# Tuning a minibinder against a DUF2294 domain-containing protein

The target is a DUF2294 domain-containing protein from Solirubrobacterales.

Target sequence: MRSAISQAIVRIHAEYYGKGATQAKTYVWDNLVVTVLRDVLTVAERTLIEVDRADTVRDVRAKFQFSLEPTFRAAVERLTGRRVHSFMSQVDPGNGCGVEVFVLEPLAQGNDDDGPAAA

Starting binder: MKFKELLKSLSVDDAVDLFYSKDKKELAYYAEKVLKKLVKKHGDSKELKKAFKKFYKILLKQFQ

Co-folded model of the target and the binder:
């Protein structure tokens, strides 16, 4: 499940941002799903950073992710079998890292609340 | 207009359109739109067109 989520998120990045990530790691903790990605910036985005416009890259990514939210939600809902309540996305242009955060709807009953598991 | 000045002047909206075009056809559409804006704002010059052509080549790399 976690590996499948990472692969799906990397494919979305490759298809819609024009570059996937070289590394992706997904953590699952009850209703929280977090995918951390490395090396997410395109050549065009790095070119803006070179002219001291890293904040603009952050704004550009944030604006575009609104159009991608349904795509991200659908991938995670399909792979988890659970509804996504909230989606949050951010990039750190200084380090070329990205994060996708999904808050799933809680289960109807109590469930084990374990910490994030390793890969 | 120098290449660095062009990049510094790029709006967030224009950057989204240019950076995340689905294919070369969509990129060409937005590139023409942005170039027309720049010509209107800064004047039609060989320097502007040269800088924009350099930028366009960088944008095209996403489809290779």
């Amino acid at each position: 499940m976690r590996s499948a989520i990472s692969q799906a998120i990397v494919r979305i990045h490759a298809e819609y941002y024009g570059k996937g990530a070289t590394q992706a790691k997904t953590y699952v903790w009850d209703n929280l799903v977090v995918t951390v990605l490395r090396d997410v910036l395109t050549v065009a985005e790095r070119t803006l950073i070179e002219v001291d416009r890293a904040d603009t890259v952050r704004d550009v990514r944030a604006k575009f992710q609104f159009s991608l939210e349904p795509t991200f939600r659908a991938a995670v809902e399909r792979l988890t079998g659970r509804r996504v309540h909230s989606f949050m996305s951010q990039v750190d242009p200084g380090n070329g890292c990205g994060v996708e955060v999904f808050v799933l709807e809680p289960l109807a009953q109590g469930n084990d609340d374990d910490g994030p598991a390793a890969a | 207009m120098k290449f660095k000045e062009l990049l510094k002047s790029l709006s967030v909206d224009d950057a989204v359109d240019l950076f995340y075009s689905k294919d070369k056809k969509e990129l060409a559409y937005y590139a023409e739109k942005v170039l027309k804006k720049l010509v209107k704002k800064h004047g039609d010059s060989k320097e502007l067109k040269k800088a924009f052509k350099k930028f366009y080549k960088i944008l095209l790399k996403q489809f290779q």

Every structure and outcome here comes from a computer prediction, not from measurement.

## Round 1: p.Ala15Leu

Ala15, in the binder's second helix, only grazes target Val60. What does a longer side chain do here?

Predicted binding is greatly improved, and this design becomes the running best. Leu15 rests against target Leu48 and Val60, probably filling hydrophobic space that alanine leaves empty.

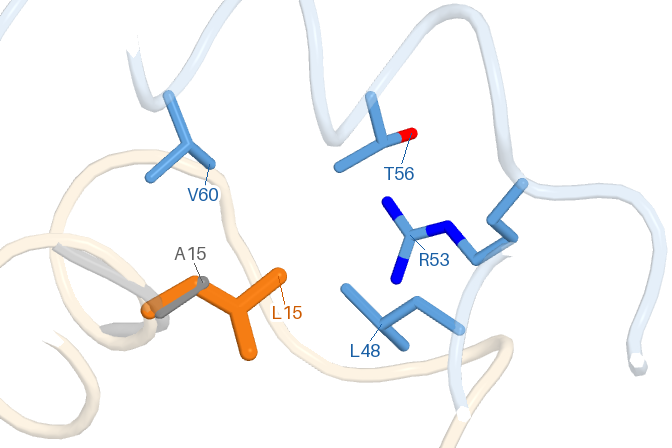
The p.Ala15Leu replacement, old side chain gray and new orange, with target Leu48, Arg53, Thr56 and Val60 in blue. Only one of the repeated predictions is pictured each time, with dashes for its possible hydrogen bonds; a bond that most other predictions lack is treated as absent in the text.

## Round 2: p.Lys61Arg

Lys61, in the binder's fourth helix, brushes target Val43. Does arginine behave differently?

Predicted binding is essentially unchanged, so lysine stays. Arginine offers the same charge and the same marginal contact.

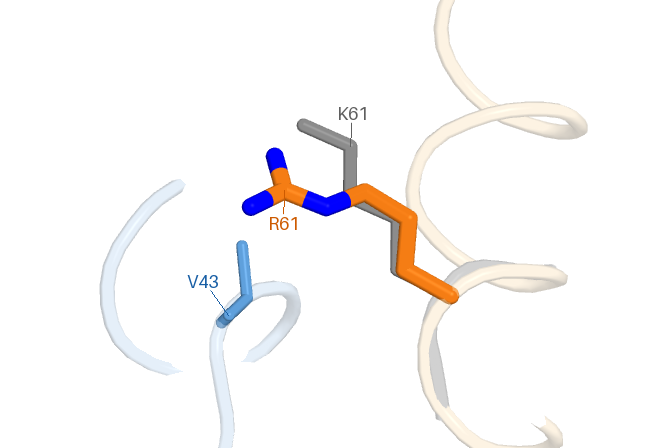
The p.Lys61Arg replacement beside target Val43.

## Round 3: p.Tyr20Leu

The binder's second-helix Tyr20 lies against target Tyr17, Val60 and Phe64 and hydrogen-bonds to Glu45 and Arg61. How does leucine compare?

The predicted effect is negative. Leu20 retains only target Tyr17 and Phe64, suggesting that tyrosine's reach and hydrogen bonding matter.

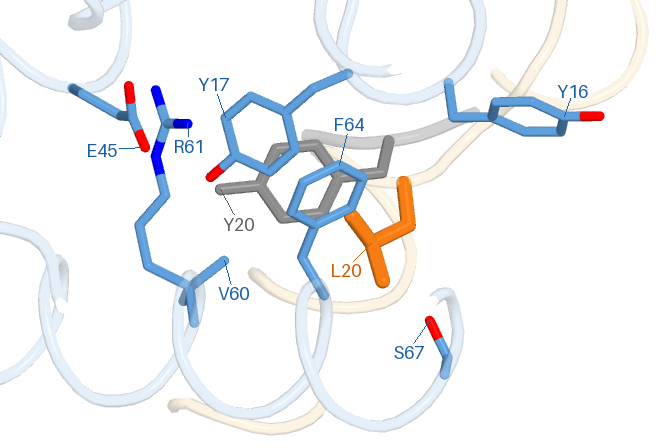
The p.Tyr20Leu replacement among target Tyr17, Glu45, Val60, Arg61 and Phe64.

## Round 4: p.Leu15Phe

Binder Leu15 touches target Leu48 and Val60. What happens with an aromatic ring in its place?

Predicted binding is reduced. Phe15 keeps both contacts and adds target Thr56, but binder Leu7 loses target Leu48. The ring may crowd its neighbours.

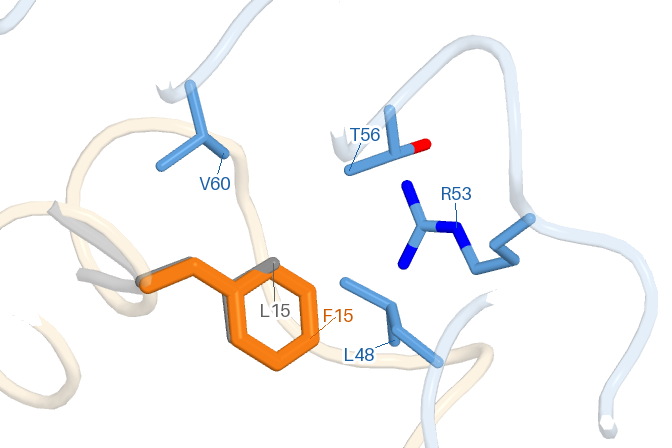
The p.Leu15Phe replacement with target Leu48, Thr56 and Val60.

## Round 5: p.Phe19Tyr + p.Tyr20Trp

In the binder's second helix, Phe19 covers target Ala44, Glu45 and Leu48, while Tyr20 bonds to target Glu45 and Arg61. What if both grow?

The pair is predicted to be very harmful. Tyr19 hydrogen-bonds to the target's Glu45 backbone and trades Leu48 for Val60 and Phe64. Trp20 meets target Phe64, Ser67 and Leu68, without either of tyrosine's hydrogen bonds. That rearrangement may explain the loss, though neither replacement is tested alone.

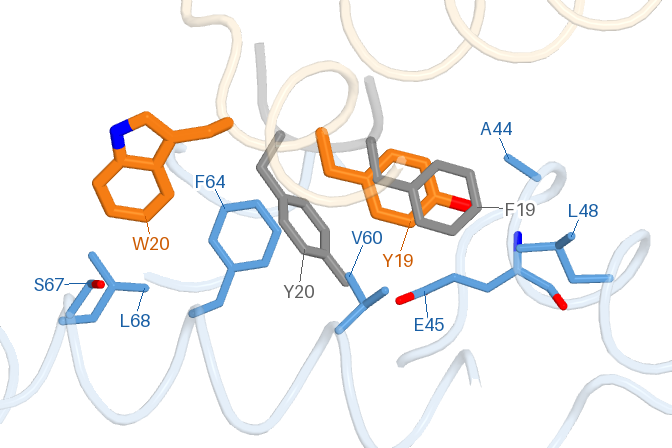
The p.Phe19Tyr + p.Tyr20Trp pair with target Ala44, Glu45, Val60, Phe64 and Leu68.

## Round 6: p.Leu10Ala + p.Tyr20Arg

Binder Leu10, in a loop, makes a backbone hydrogen bond to target Arg53, and binder Tyr20 bridges target Glu45 and Arg61. How do alanine and arginine fare?

Predicted binding is sharply reduced. Ala10 preserves the backbone bond, whereas Arg20 touches only target Phe64, which binder Val16 loses. The contacts point toward position 20, but a cost at position 10 remains possible.

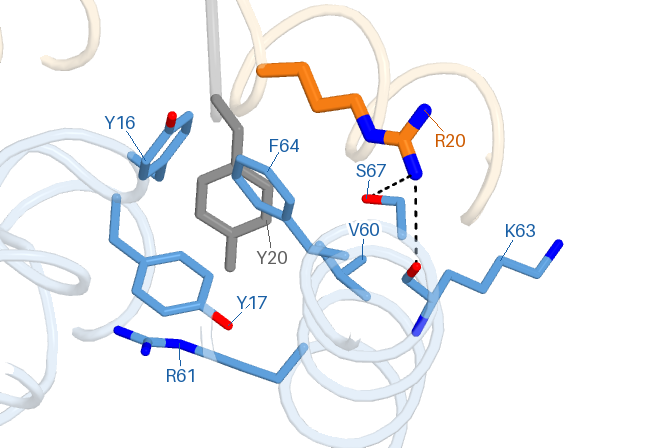
The p.Tyr20Arg replacement near target Tyr17, Val60, Arg61 and Phe64.

## Round 7: p.Leu7Val

Leu7, in the binder's first helix, sits against target Leu48 and Val51 and makes a backbone bond to Arg53. What does shortening it do?

The replacement is predicted to be harmful. Val7 exchanges target Leu48 for Thr47, and binder Tyr20 loses its bond to target Arg61. Valine seems too short to reach the same hydrophobic surface.

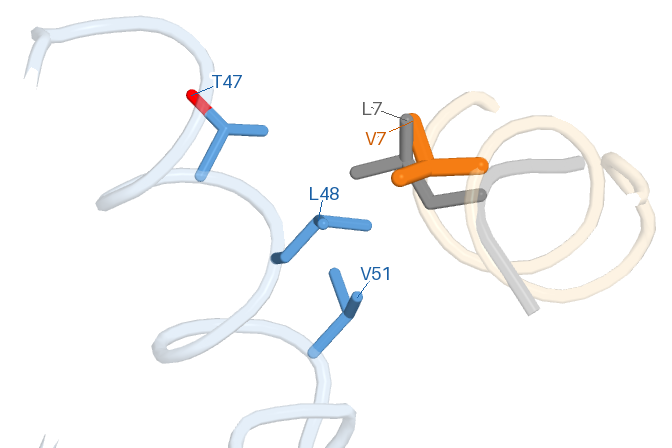
The p.Leu7Val replacement beside target Thr47, Leu48 and Val51.

## Round 8: p.Lys8Pro + p.Leu10Ile

Binder Lys8, in the first helix, contacts target Val51 and Arg53; like binder Leu10, it makes a backbone bond to that arginine. What follows from proline and isoleucine here?

The predicted effect is strongly negative. Pro8 still touches target Arg53, but binder positions 7, 8 and 10 all lose their bonds to it. Proline's rigid ring, isoleucine's branching or both may distort the backbone.

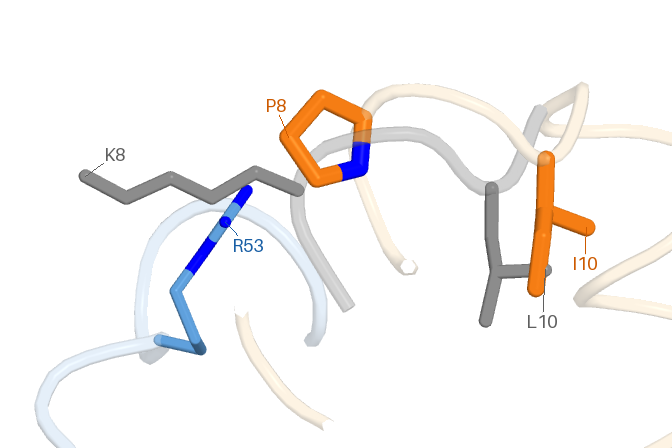
The p.Lys8Pro + p.Leu10Ile pair near target Arg53, with the old binder overlaid on the new pose.

## Round 9: p.Leu7Gly + p.Leu10Lys

Both binder leucines make backbone bonds to target Arg53, and Leu7 also meets target Leu48 and Val51. How much do their side chains matter?

Predicted binding is greatly reduced, and the binder cannot be placed reliably. Lost hydrophobic packing and glycine's flexibility are plausible causes, but the replacements cannot be judged separately.

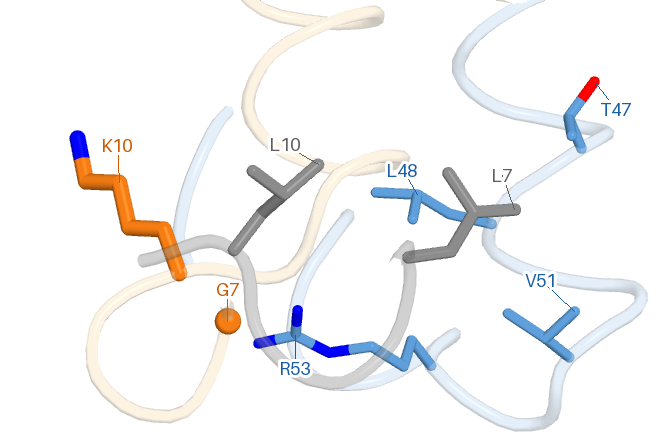
The p.Leu7Gly + p.Leu10Lys pair overlaid on the earlier pose, with target Leu48, Val51 and Arg53.

## Round 10: p.Leu7Gln

Binder Leu7 faces target Leu48 and Val51. What about glutamine, similar in size but polar?

This is predicted to be very harmful, leaving no dependable binding arrangement. An amide probably suits these hydrophobic neighbours poorly.

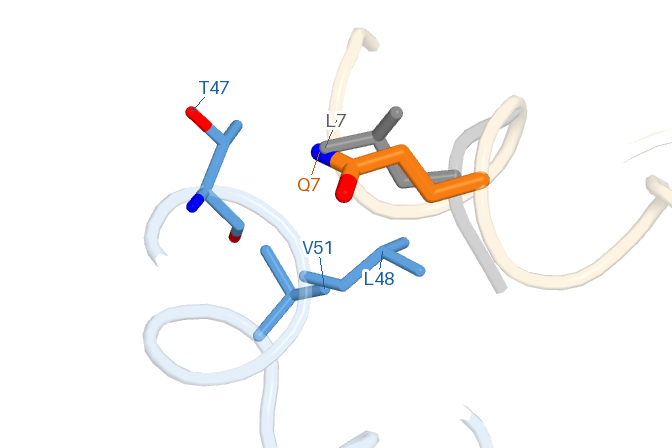
The p.Leu7Gln replacement overlaid on the earlier pose, with target Thr47, Leu48 and Val51.

## Round 11: p.Lys8Gln

Binder Lys8 leans on target Val51 and Arg53. What does glutamine do at this position?

It is predicted to be harmless, with no clear gain, so lysine stays. Gln8 keeps the backbone bond to target Arg53 and adds a hydrogen bond to Val51's backbone. Backbone shape may matter more here than charge.

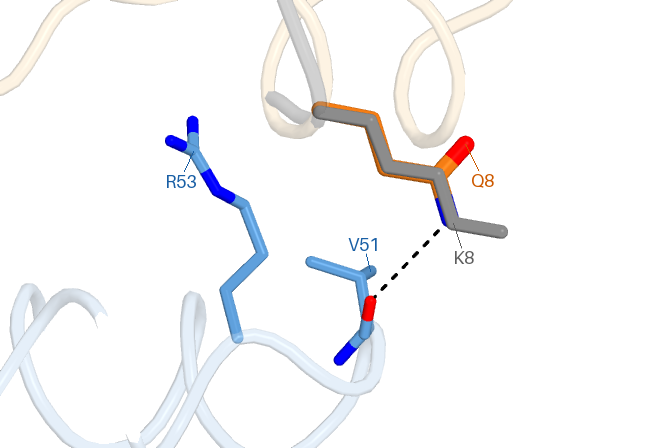
The p.Lys8Gln replacement with target Val51 and Arg53.

## Round 12: p.Leu15His

Binder Leu15 nestles against target Leu48 and Val60. How does histidine fit?

The predicted effect is strongly negative, and the binder's placement becomes uncertain. Burying a polar ring against hydrophobic side chains is likely costly.

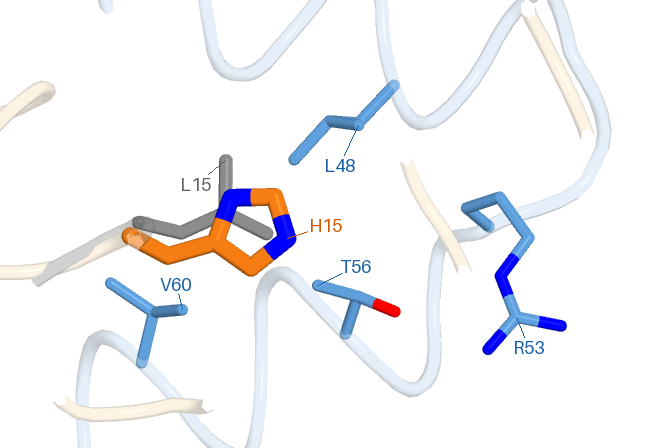
The p.Leu15His replacement overlaid on the earlier pose, with target Leu48, Thr56 and Val60.

## Round 13: p.Leu15Ala + p.Leu38Phe

Binder Leu15 contacts target Leu48 and Val60, while Leu38, in the binder's third helix, has no consistent target contact. What if one shrinks and the other grows?

Predicted binding is reduced. Ala15 again only grazes target Val60, and Phe38 makes no lasting contact. Given round 1, lost packing at position 15 is the likely cause.

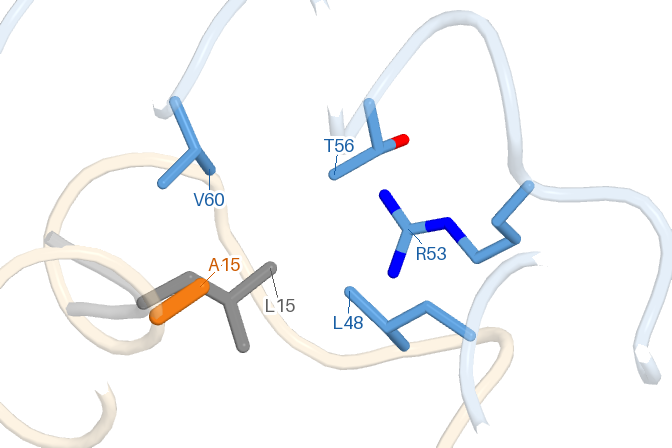
The p.Leu15Ala replacement near target Leu48 and Val60.

## Round 14: p.Asp13Lys + p.Lys61Leu

The binder's second-helix Asp13 forms a salt bridge with target Lys63, and binder Lys61 skims target Val43. What comes of reversing one charge and removing the other?

Together they are predicted to be harmful. Leu61 settles against target Val43, but the salt bridge disappears. Its loss may outweigh the added packing, although neither replacement is isolated.

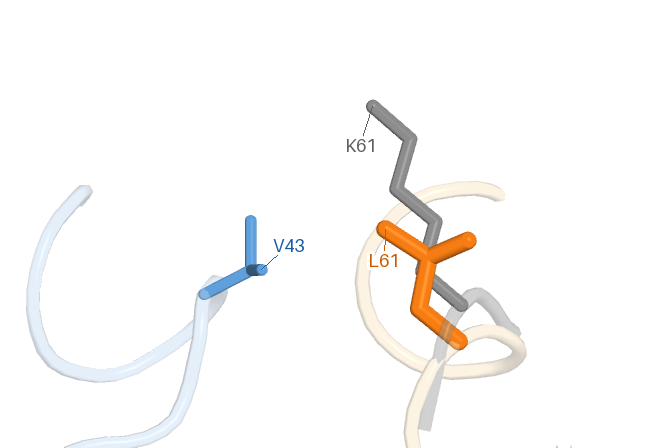
The p.Lys61Leu replacement beside target Val43.

## Round 15: p.Tyr20Phe

Binder Tyr20 hydrogen-bonds to target Glu45 and Arg61. What happens without its hydroxyl?

The predicted effect is negative. Phe20 keeps target Tyr17, Val60 and Phe64 but forms neither bond, and binder Val16 loses target Phe64. The hydroxyl appears to contribute something the ring alone cannot.

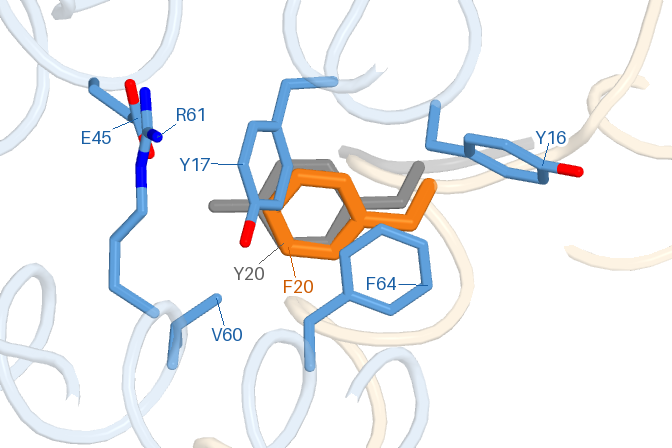
The p.Tyr20Phe replacement among target Tyr17, Glu45, Val60, Arg61 and Phe64.

## Round 16: p.Phe19Leu + p.Gln62Lys

Binder Phe19 covers target Ala44, Glu45 and Leu48, while Gln62, in the binder's fourth helix, hardly reaches target Gly18. How do leucine and lysine compare?

Predicted binding is improved, and both join the running best. Leu19 keeps those three contacts and adds target Val60. Lys62 rests on target Gly18, and binder Lys61 closes onto target Val43. A snugger fit at either site, or both, could be responsible.

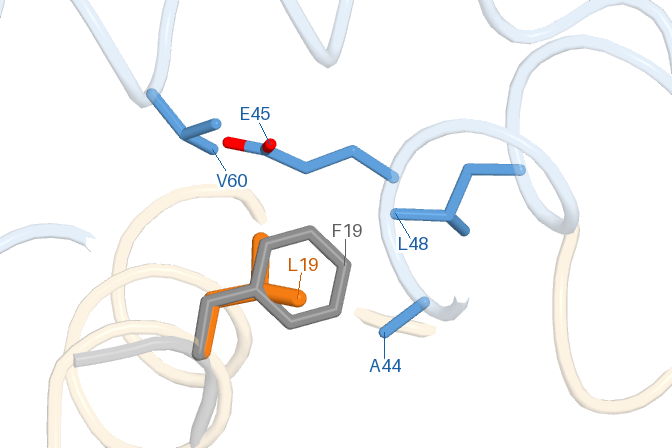
The p.Phe19Leu replacement with target Ala44, Glu45, Leu48 and Val60.

## What this target wants

The overall best design carries p.Ala15Leu + p.Phe19Leu + p.Gln62Lys. Its predicted binding is greatly improved over the start, and its interface is modelled with confidence.

Final binder: MKFKELLKSLSVDDLVDLLYSKDKKELAYYAEKVLKKLVKKHGDSKELKKAFKKFYKILLKKFQ

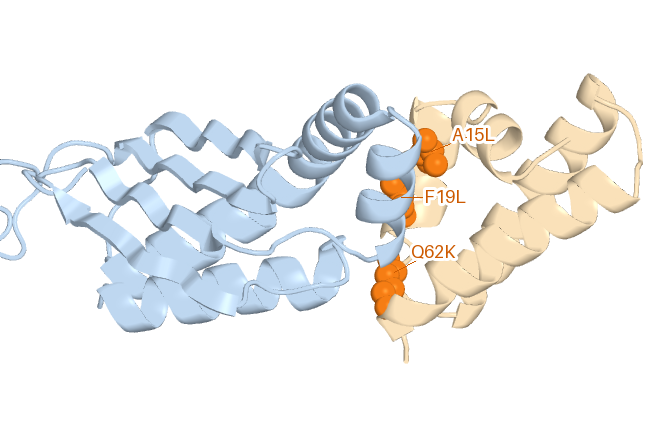
The final complex, target pale blue and binder pale orange, with side chains that differ from the start as orange spheres.

The predictions favor medium-sized hydrophobic side chains against target Leu48, Val51 and Val60. Leucine is the best residue tried at binder positions 7 and 15: smaller or polar ones fare worse at both, as does phenylalanine at 15. Binder Leu19 and Lys62 are favored as a pair.

At binder position 20 they favor tyrosine, whose ring meets target Tyr17, Val60 and Phe64 while its hydroxyl bonds to Glu45 and Arg61. Paired replacements suggest, less directly, preserving the backbone bonds from binder positions 7, 8 and 10 to target Arg53, and binder Asp13's salt bridge to target Lys63.

The binder tolerates glutamine at 8 and arginine at 61. The predictions argue against polar groups in the hydrophobic patch, enlarging positions 19 and 20 together, and constraining the backbone where the binder's first helix meets its loop.